# Fitting a nanobody to the helix and strand of a DciA protein

A proline sits exposed on a helix of this target, a DciA family protein from Burkholderiales. Its ring offers a small nonpolar surface, with alanines and a leucine nearby and the edge of a β-strand running alongside.

Target sequence: MSITLKTPMNMQQAMHGSPMLAQLMRMAEETRACMAVIRPLLPAALRGAVRPGPMQDGTWCLLIAHTAAAAKLRQLAPALLAALRAKGHEVQTLRFKVQPPPDSKIQEKTRWP

Starting nanobody (VHH): EVQLVESGGGVVQPGGSLRLSCAASGFTVSGATLYWYRQAAGIERELIASISSGGSTSYVDSVKGRFTISRDNSENTMYLQMNSLRAEDTGLYYCAATVTNTRTNTTSFYWGQGTLVTVSS

In silico complex, binder last:
Amino acid sequence: MSITLKTPMNMQQAMHGSPMLAQLMRMAEETRACMAVIRPLLPAALRGAVRPGPMQDGTWCLLIAHTAAAAKLRQLAPALLAALRAKGHEVQTLRFKVQPPPDSKIQEKTRWP
Amino acid sequence: EVQLVESGGGVVQPGGSLRLSCAASGFTVSGATLYWYRQAAGIERELIASISSGGSTSYVDSVKGRFTISRDNSENTMYLQMNSLRAEDTGLYYCAATVTNTRTNTTSFYWGQGTLVTVSS
Repeated sequence: MSITLKTPMNMQQAMHGSPMLAQLMRMAEETRACMAVIRPLLPAALRGAVRPGPMQDGTWCLLIAHTAAAAKLRQLAPALLAALRAKGHEVQTLRFKVQPPPDSKIQEKTRWP
Repeated sequence: EVQLVESGGGVVQPGGSLRLSCAASGFTVSGATLYWYRQAAGIERELIASISSGGSTSYVDSVKGRFTISRDNSENTMYLQMNSLRAEDTGLYYCAATVTNTRTNTTSFYWGQGTLVTVSS
């Protein structure tokens, strides 16, 4: 245990005091790790169109900026899922949801008469 | 419900042959990508062979030329023909599939239960 300061409590100490907080941190870490596995497998043009969504019960939702990107991503899905499984991640299912970024929605509203 | 059930594992001598079967239910193998993995003791489960919905096959170098993945769409079954078996081929063999559901816009990965192959004298 490496505690460098006596006053501030680090995240690991806080997680030991709250099992729910510790589980939430593990879930966030799992999502980040999964994104790190699939990102190199995406063509550069698709990387900006894919955002991580929620993960629950072995289903990972990927948020896709537009329908053209979603169509290409569906063709890659078997390879992405196989890579996640090969790295030991507990993702059983990829769900694809087309969801434009909030900025495009806000920008469209502010631009109109 | 999607299920994959392996069979055909057993004990075989070095140089021998074995054919593994993977019976699928809950989806049609013709539209799926199908895989064989193996797991030796103390080693991560590794992909060794795959066959796409279009029939394209791929193999890891260590089994190329010795193992053949195939599919029988009429029996909804995938096979792995294993020839010239070596002691290093000993392990649990798993079939797997990626299945796309266009109604729910999902792609899901399913494992079989595994079948044990032991290559020893």

Every structure and binding effect described here comes from computation, not from measurement. Residues are numbered sequentially along each chain rather than by an antibody scheme.

In the starting design, the binder's CDR3 loop lies along the strand. Binder N105, T107 and F109 make backbone hydrogen bonds with target F96, L94 and Q92, respectively, while binder T98 rests on the proline, P78. Each round makes replacements in the binder and compares the result with the parent, the best design so far.

## Along the paired strands

Round 1. What does Y35H/T106Q do? Y35, in CDR1, grazes target P78 and A82, while T106, in CDR3, lies against target T93 and R95.

Prediction: A large loss, with no reliable placement of the binder. Threonine's branched side chain suits an extended strand, so glutamine may loosen the pairing, while histidine offers less nonpolar surface than tyrosine. Either could be responsible.

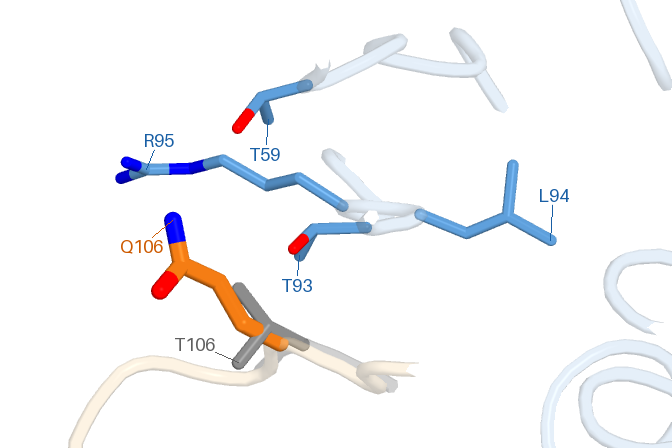
T106Q beside target T93, L94 and R95, with the old side chain in gray, the new one in orange and target residues in blue. Each close-up shows one of several predicted models, with close polar atoms joined by dashes; the discussion ignores those that don't recur across predictions.

Round 2. How does F109L/Y110E fare? F109 sits against target L81 and R85, and its CDR3 neighbor Y110 just reaches target Q92.

Prediction: The pair is strongly disfavored by the calculation, and no dependable complex emerges. Removing adjacent aromatic rings while adding a charge may unsettle this end of the loop, but the result cannot judge either replacement alone.

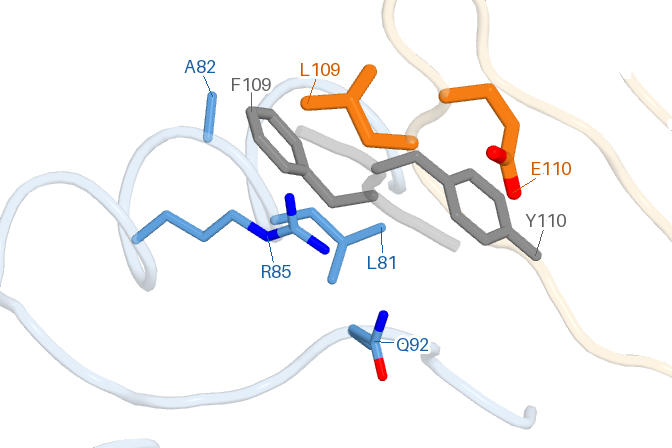
F109L/Y110E with target L81, A82, R85 and Q92.

Round 3. What about T33M/T107K? T33, in CDR1, brushes target P78. T107 touches target A77 while its backbone pairs with L94.

Prediction: This variant is predicted to bind far worse, and its position is uncertain. Residue 107 points into a largely nonpolar space between helix and strand, where a long, charged lysine is probably hard to accommodate. The methionine's share is unknown.

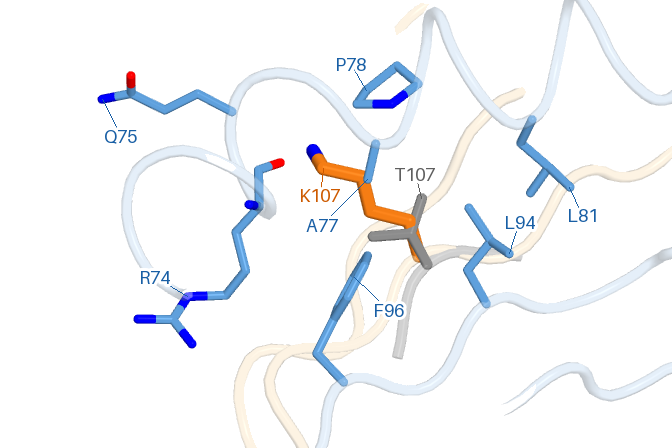
T107K, overlaid on the parent's pose, among target A77, P78, L81, L94 and F96.

Round 4. What follows from T98E/T107V? Both CDR3 threonines face the target helix, T98 at P78 and T107 at A77.

Prediction: It is far inferior by the score, with no trustworthy binding geometry. Valine nearly matches threonine in shape, whereas glutamate brings length and charge to a proline ring. That makes T98E the likelier cause, though the two are not separated here.

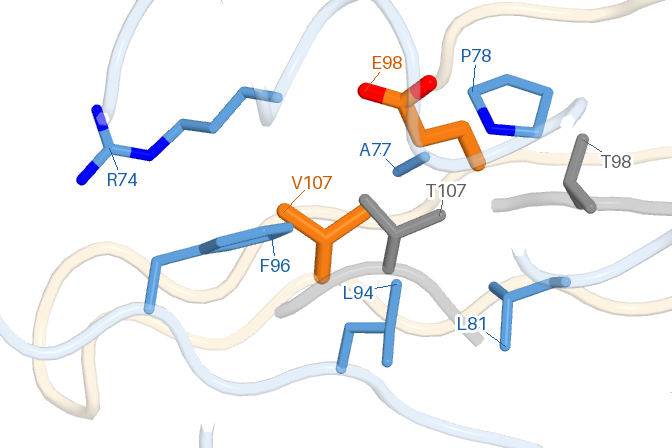
T98E/T107V near target A77, P78, L81, L94 and F96.

Round 5. How does N105H/F109T compare? N105 hydrogen-bonds to target R74 and the backbone of F96, and also leans on F96. F109 covers target L81 and R85.

Prediction: A large loss, leaving the binding mode unresolved. Both ends of the paired stretch change together. Histidine may not reproduce asparagine's hydrogen bonds, and threonine may be too small and polar to cover target L81.

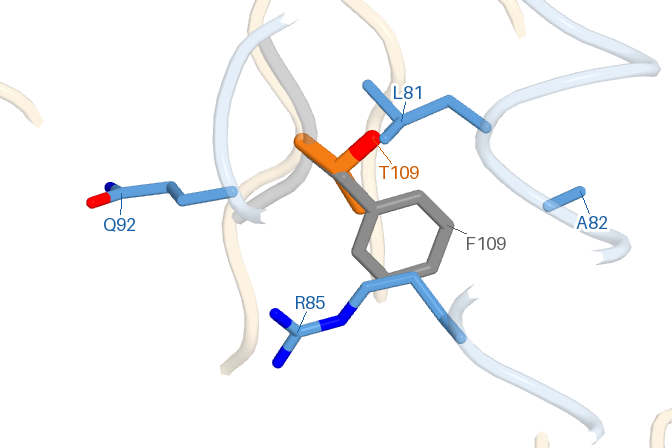
F109T, overlaid on the parent's pose, with target L81, A82, R85 and Q92.

Round 6. Where does N105I/T106W land? It replaces the asparagine bonded to target R74 and F96, and the threonine lying across target T93 and R95.

Prediction: The variant is predicted to bind much more weakly and has no settled pose. Isoleucine cannot make side-chain hydrogen bonds, and tryptophan may crowd the face of the strand. Either could disturb the pairing.

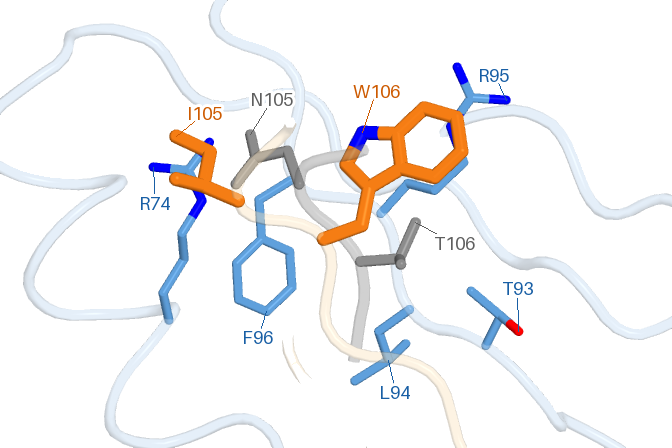
N105I/T106W beside target R74, T93, L94, R95 and F96.

Round 7. What does one added hydroxyl, F109Y, do? The parent's phenylalanine contacts target L81 and R85, with its backbone bonded to Q92.

Prediction: Tyrosine is strongly disfavored by the calculation, which finds no convincing complex. Here the loss belongs to a single replacement. Plausibly, the site has no room for the hydroxyl, or buries it without a hydrogen-bond partner. The starting design remains the parent.

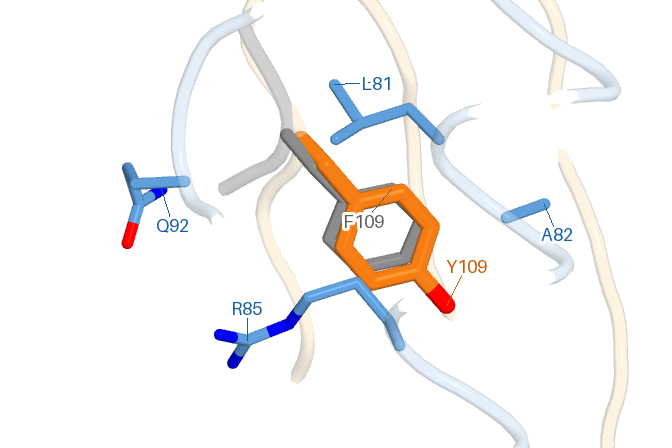
F109Y with target L81, A82, R85 and Q92.

## Between the proline and the strand

Round 8. What comes of T33I/T107V? T33 lightly touches target P78, and T107 meets target A77. Each trades its hydroxyl for hydrocarbon.

Prediction: A gain, and this variant becomes the parent. I33 now rests on target P78, while V107 keeps the old contacts and adds target F96. Binder Y110 settles against target Q92, although N105 stops packing against F96. Nonpolar, β-branched side chains probably suit this surface better than threonine does, but the credit belongs to the pair.

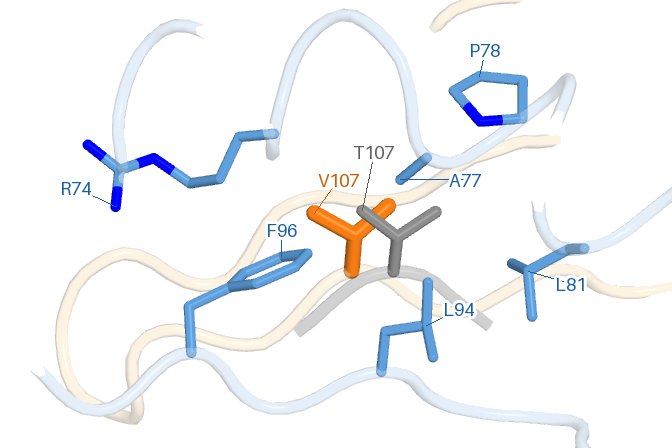
T107V among target A77, P78, L81, L94 and F96.

Round 9. How does N105G/V107I perform? N105 hydrogen-bonds to the backbone of target F96, and V107 fits against target A77 and F96.

Prediction: It is far inferior by the score, and its contacts cannot be assigned with confidence. Glycine may make the strand too flexible, and isoleucine's extra carbon may overfill the space that valine occupies.

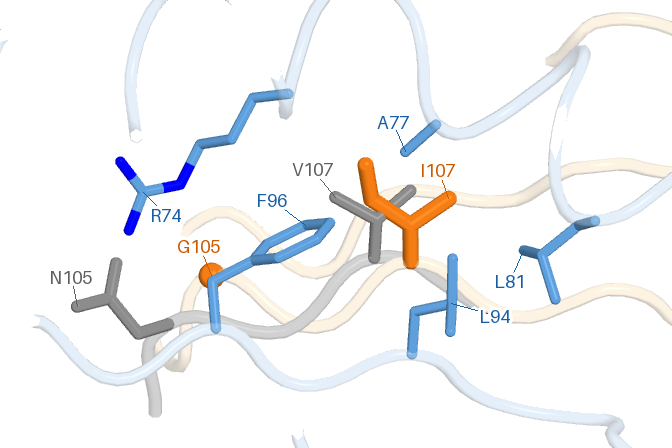
N105G/V107I with target R74, A77, L81, L94 and F96.

Round 10. What is the effect of Y35F/N105W? Y35 skims target P78 in this parent, while N105 holds the backbone of target F96.

Prediction: The variant is predicted to bind worse, though it still docks. F35 meets target A82, and W105 lies against target A70 and F96, keeping the backbone pairing but losing asparagine's additional hydrogen bond. Binder I33, T98 and V107 gain helix contacts, while Y110 loses its packing on target Q92. The added contacts apparently fail to repay what is lost, perhaps that hydrogen bond or the tyrosine hydroxyl.

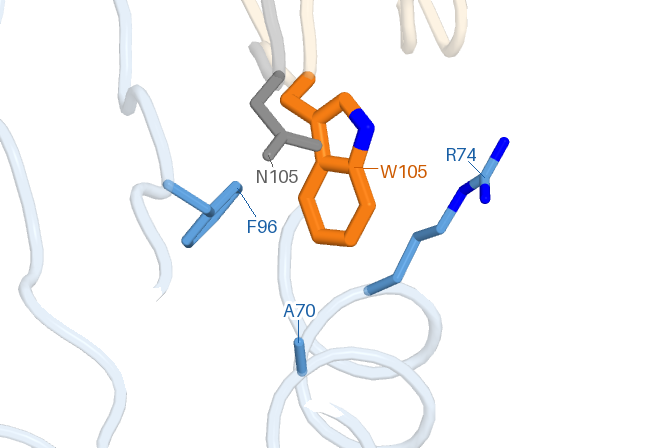
N105W beside target A70, R74 and F96.

Round 11. What happens with V107I/F109V? V107 touches target A77 and F96. In this parent, F109's steady contact is its backbone bond to target Q92.

Prediction: A large loss, with no reliable pose. Both variants carrying I107 fare badly, consistent with a tight space, but neither tests it alone. Valine at 109 may also be too short to reach the target helix.

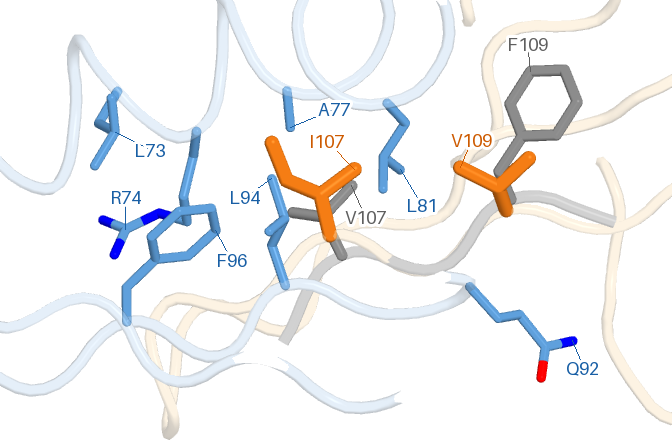
V107I/F109V, overlaid on the parent's pose, with target A77, L81, Q92, L94 and F96.

Round 12. How does Y35I rank on its own? The tyrosine makes only glancing contact with target P78.

Prediction: It is predicted to bind far more weakly, and the complex is poorly defined. So faint a contact does not explain so large an effect. The aromatic ring may instead help support CDR3 within the nanobody.

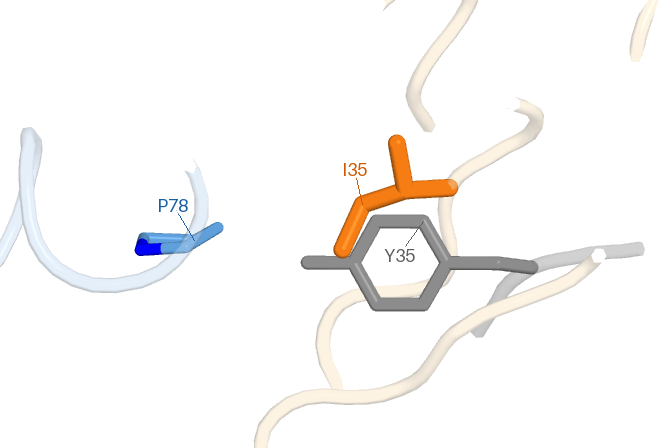
Y35I near target P78.

Round 13. What does I33V/V107Q change? I33 rests on target P78, and V107 sits between target A77 and F96.

Prediction: The pair is disfavored by the calculation. V33 has no lasting contact with the target. Q107 keeps the backbone bond to L94 and still touches F96, but loses A77. The shorter reach at 33 and a polar amide in a nonpolar space are both plausible costs.

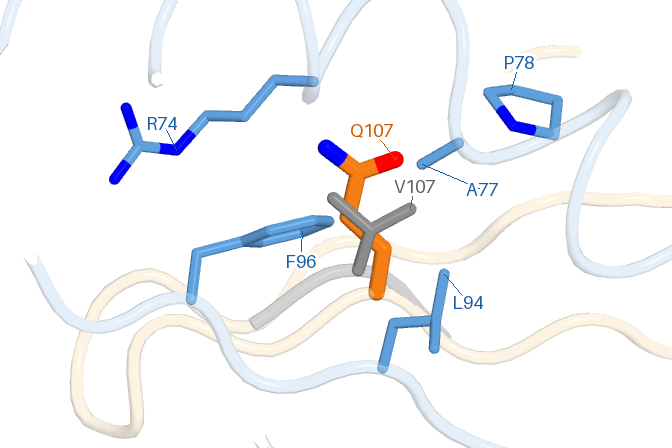
V107Q among target R74, A77, P78, L94 and F96.

Round 14. And I33W alone? It puts a broad ring where isoleucine meets target P78.

Prediction: Tryptophan is inferior by the score, so the round 8 design stays the parent. W33 makes no consistent target contact, and binder Y110 no longer presses on target Q92. The ring may be too bulky to settle where isoleucine does.

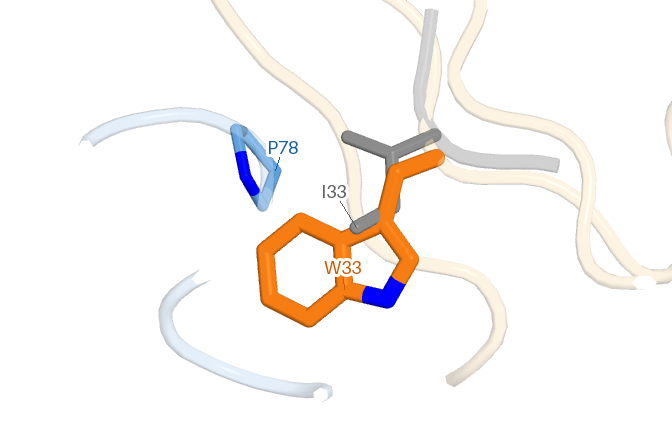
I33W near target P78.

## The helix face and the flanking arginines

Round 15. What results from T98A/T102L? T98 lies against target P78, while T102, farther along CDR3, has no regular partner on the target.

Prediction: The variant is predicted to bind better, and both replacements carry forward. A98 still touches target P78, and binder F109 now reaches it too. Framework R45 comes close to target R85, a potentially repulsive pairing. A smaller residue at 98 may let the helix nestle closer, though L102, without a steady contact, could contribute through the loop's shape.

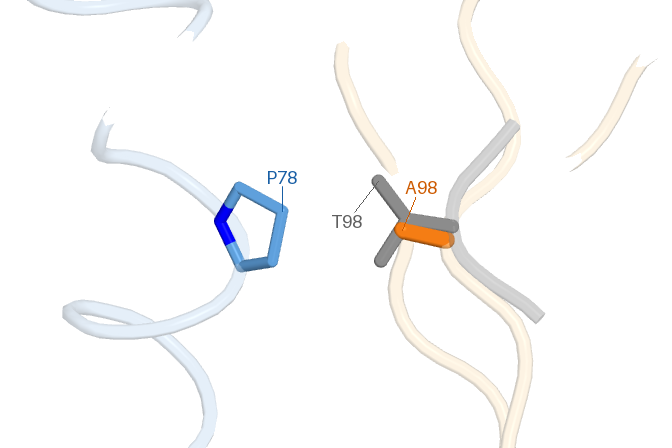
T98A beside target P78.

Round 16. How does T104E/F109L turn out? T104, in CDR3, grazes target R95. F109 contacts target P78 and L81 and pairs with the Q92 backbone.

Prediction: It is favored by the calculation and becomes the parent. E104 forms a salt bridge and a backbone hydrogen bond with target R95. L109 fits against target L81 and A82 and keeps the Q92 pairing. Matching charges is a likely benefit, although the replacements are not separated. Leucine's acceptance here suggests that the loss in round 2 came from Y110E or from the different surroundings in that parent.

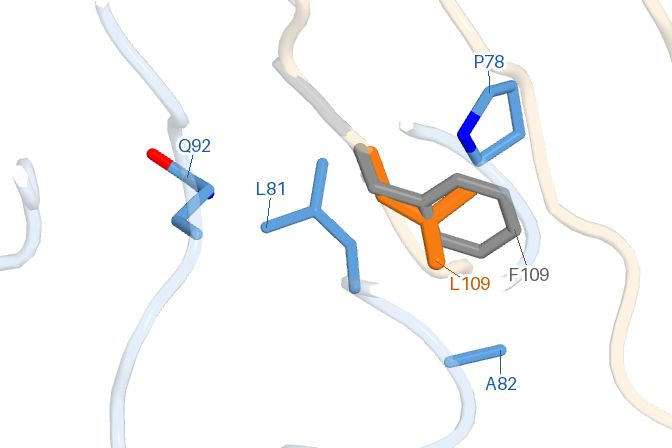
F109L with target P78, L81, A82 and Q92.

Round 17. Does L102F matter? In this parent, the leucine only brushes target R74.

Prediction: The variant is predicted to bind more tightly and takes over as parent. F102 has no persistent target contact, so the contacts do not explain the gain. An effect on loop conformation is possible.

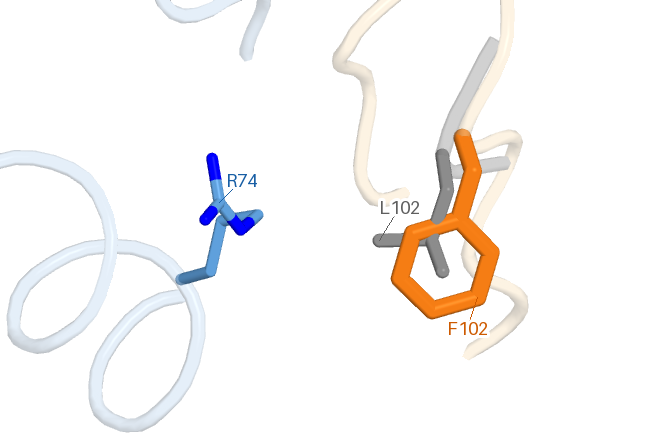
L102F near target R74.

Round 18. What does I33F/L109N bring? I33 has no steady target contact in this parent, while L109 lies against target L81 and A82.

Prediction: A large loss, with no dependable pose, so the parent stands. Asparagine is close to leucine in size but polar, and probably suits the nonpolar helix face poorly. Phenylalanine at 33 may add a cost, as tryptophan does there.

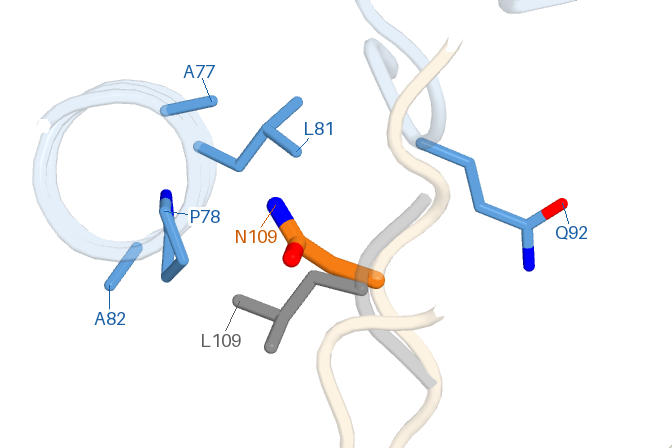
L109N, overlaid on the parent's pose, with target P78, L81, A82 and Q92.

## The whole interface

The best design overall comes from round 17. It carries T33I/T98A/T102F/T104E/T107V/F109L, has a confidently modelled interface, and is predicted to bind far better than the start.

Final sequence: EVQLVESGGGVVQPGGSLRLSCAASGFTVSGAILYWYRQAAGIERELIASISSGGSTSYVDSVKGRFTISRDNSENTMYLQMNSLRAEDTGLYYCAAAVTNFRENTVSLYWGQGTLVTVSS

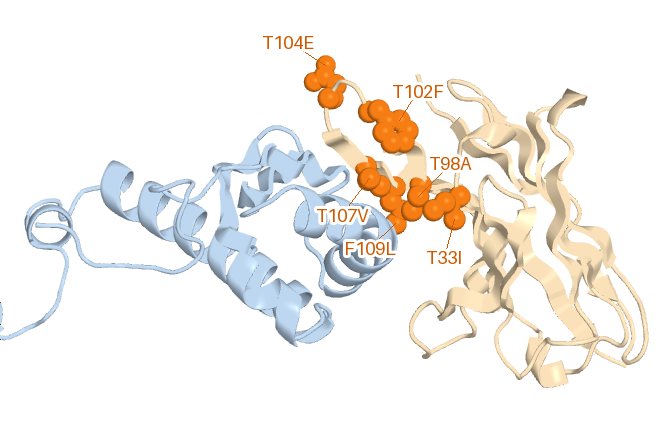
The final complex, with the target in pale blue, the binder in pale orange and side chains that differ from the start as orange spheres.

The predictions favor a binder that extends the target's sheet, with the backbones of positions 105, 107 and 109 paired to target F96, L94 and Q92. Binder T106 lies across target T93, L94 and R95, S108 hydrogen-bonds to T93, and Y110 rests on Q92. Glutamate at 104 supplies a countercharge for target R95. Every variant that replaces N105, T106 or Y110 is disfavored, though always alongside another replacement.

Toward the helix, the predictions favor nonpolar side chains of modest size: alanine at 98 against target P78, valine at 107 against A77, P78 and F96, and leucine at 109 against L81 and A82, where phenylalanine is also accommodated. Binder Y35 borders target P78, and framework W111 covers target A82 and R85. Isoleucine at 33 and phenylalanine at 102 are preferred too, although neither holds a steady contact in the final model.

The calculations argue against tyrosine at 109, isoleucine at 35 and tryptophan at 33, each tested alone. Paired replacements also caution against charge at 98, long or polar side chains at 107, and small or polar ones at 109. Around the proline, a close nonpolar fit appears to count for more than added bulk.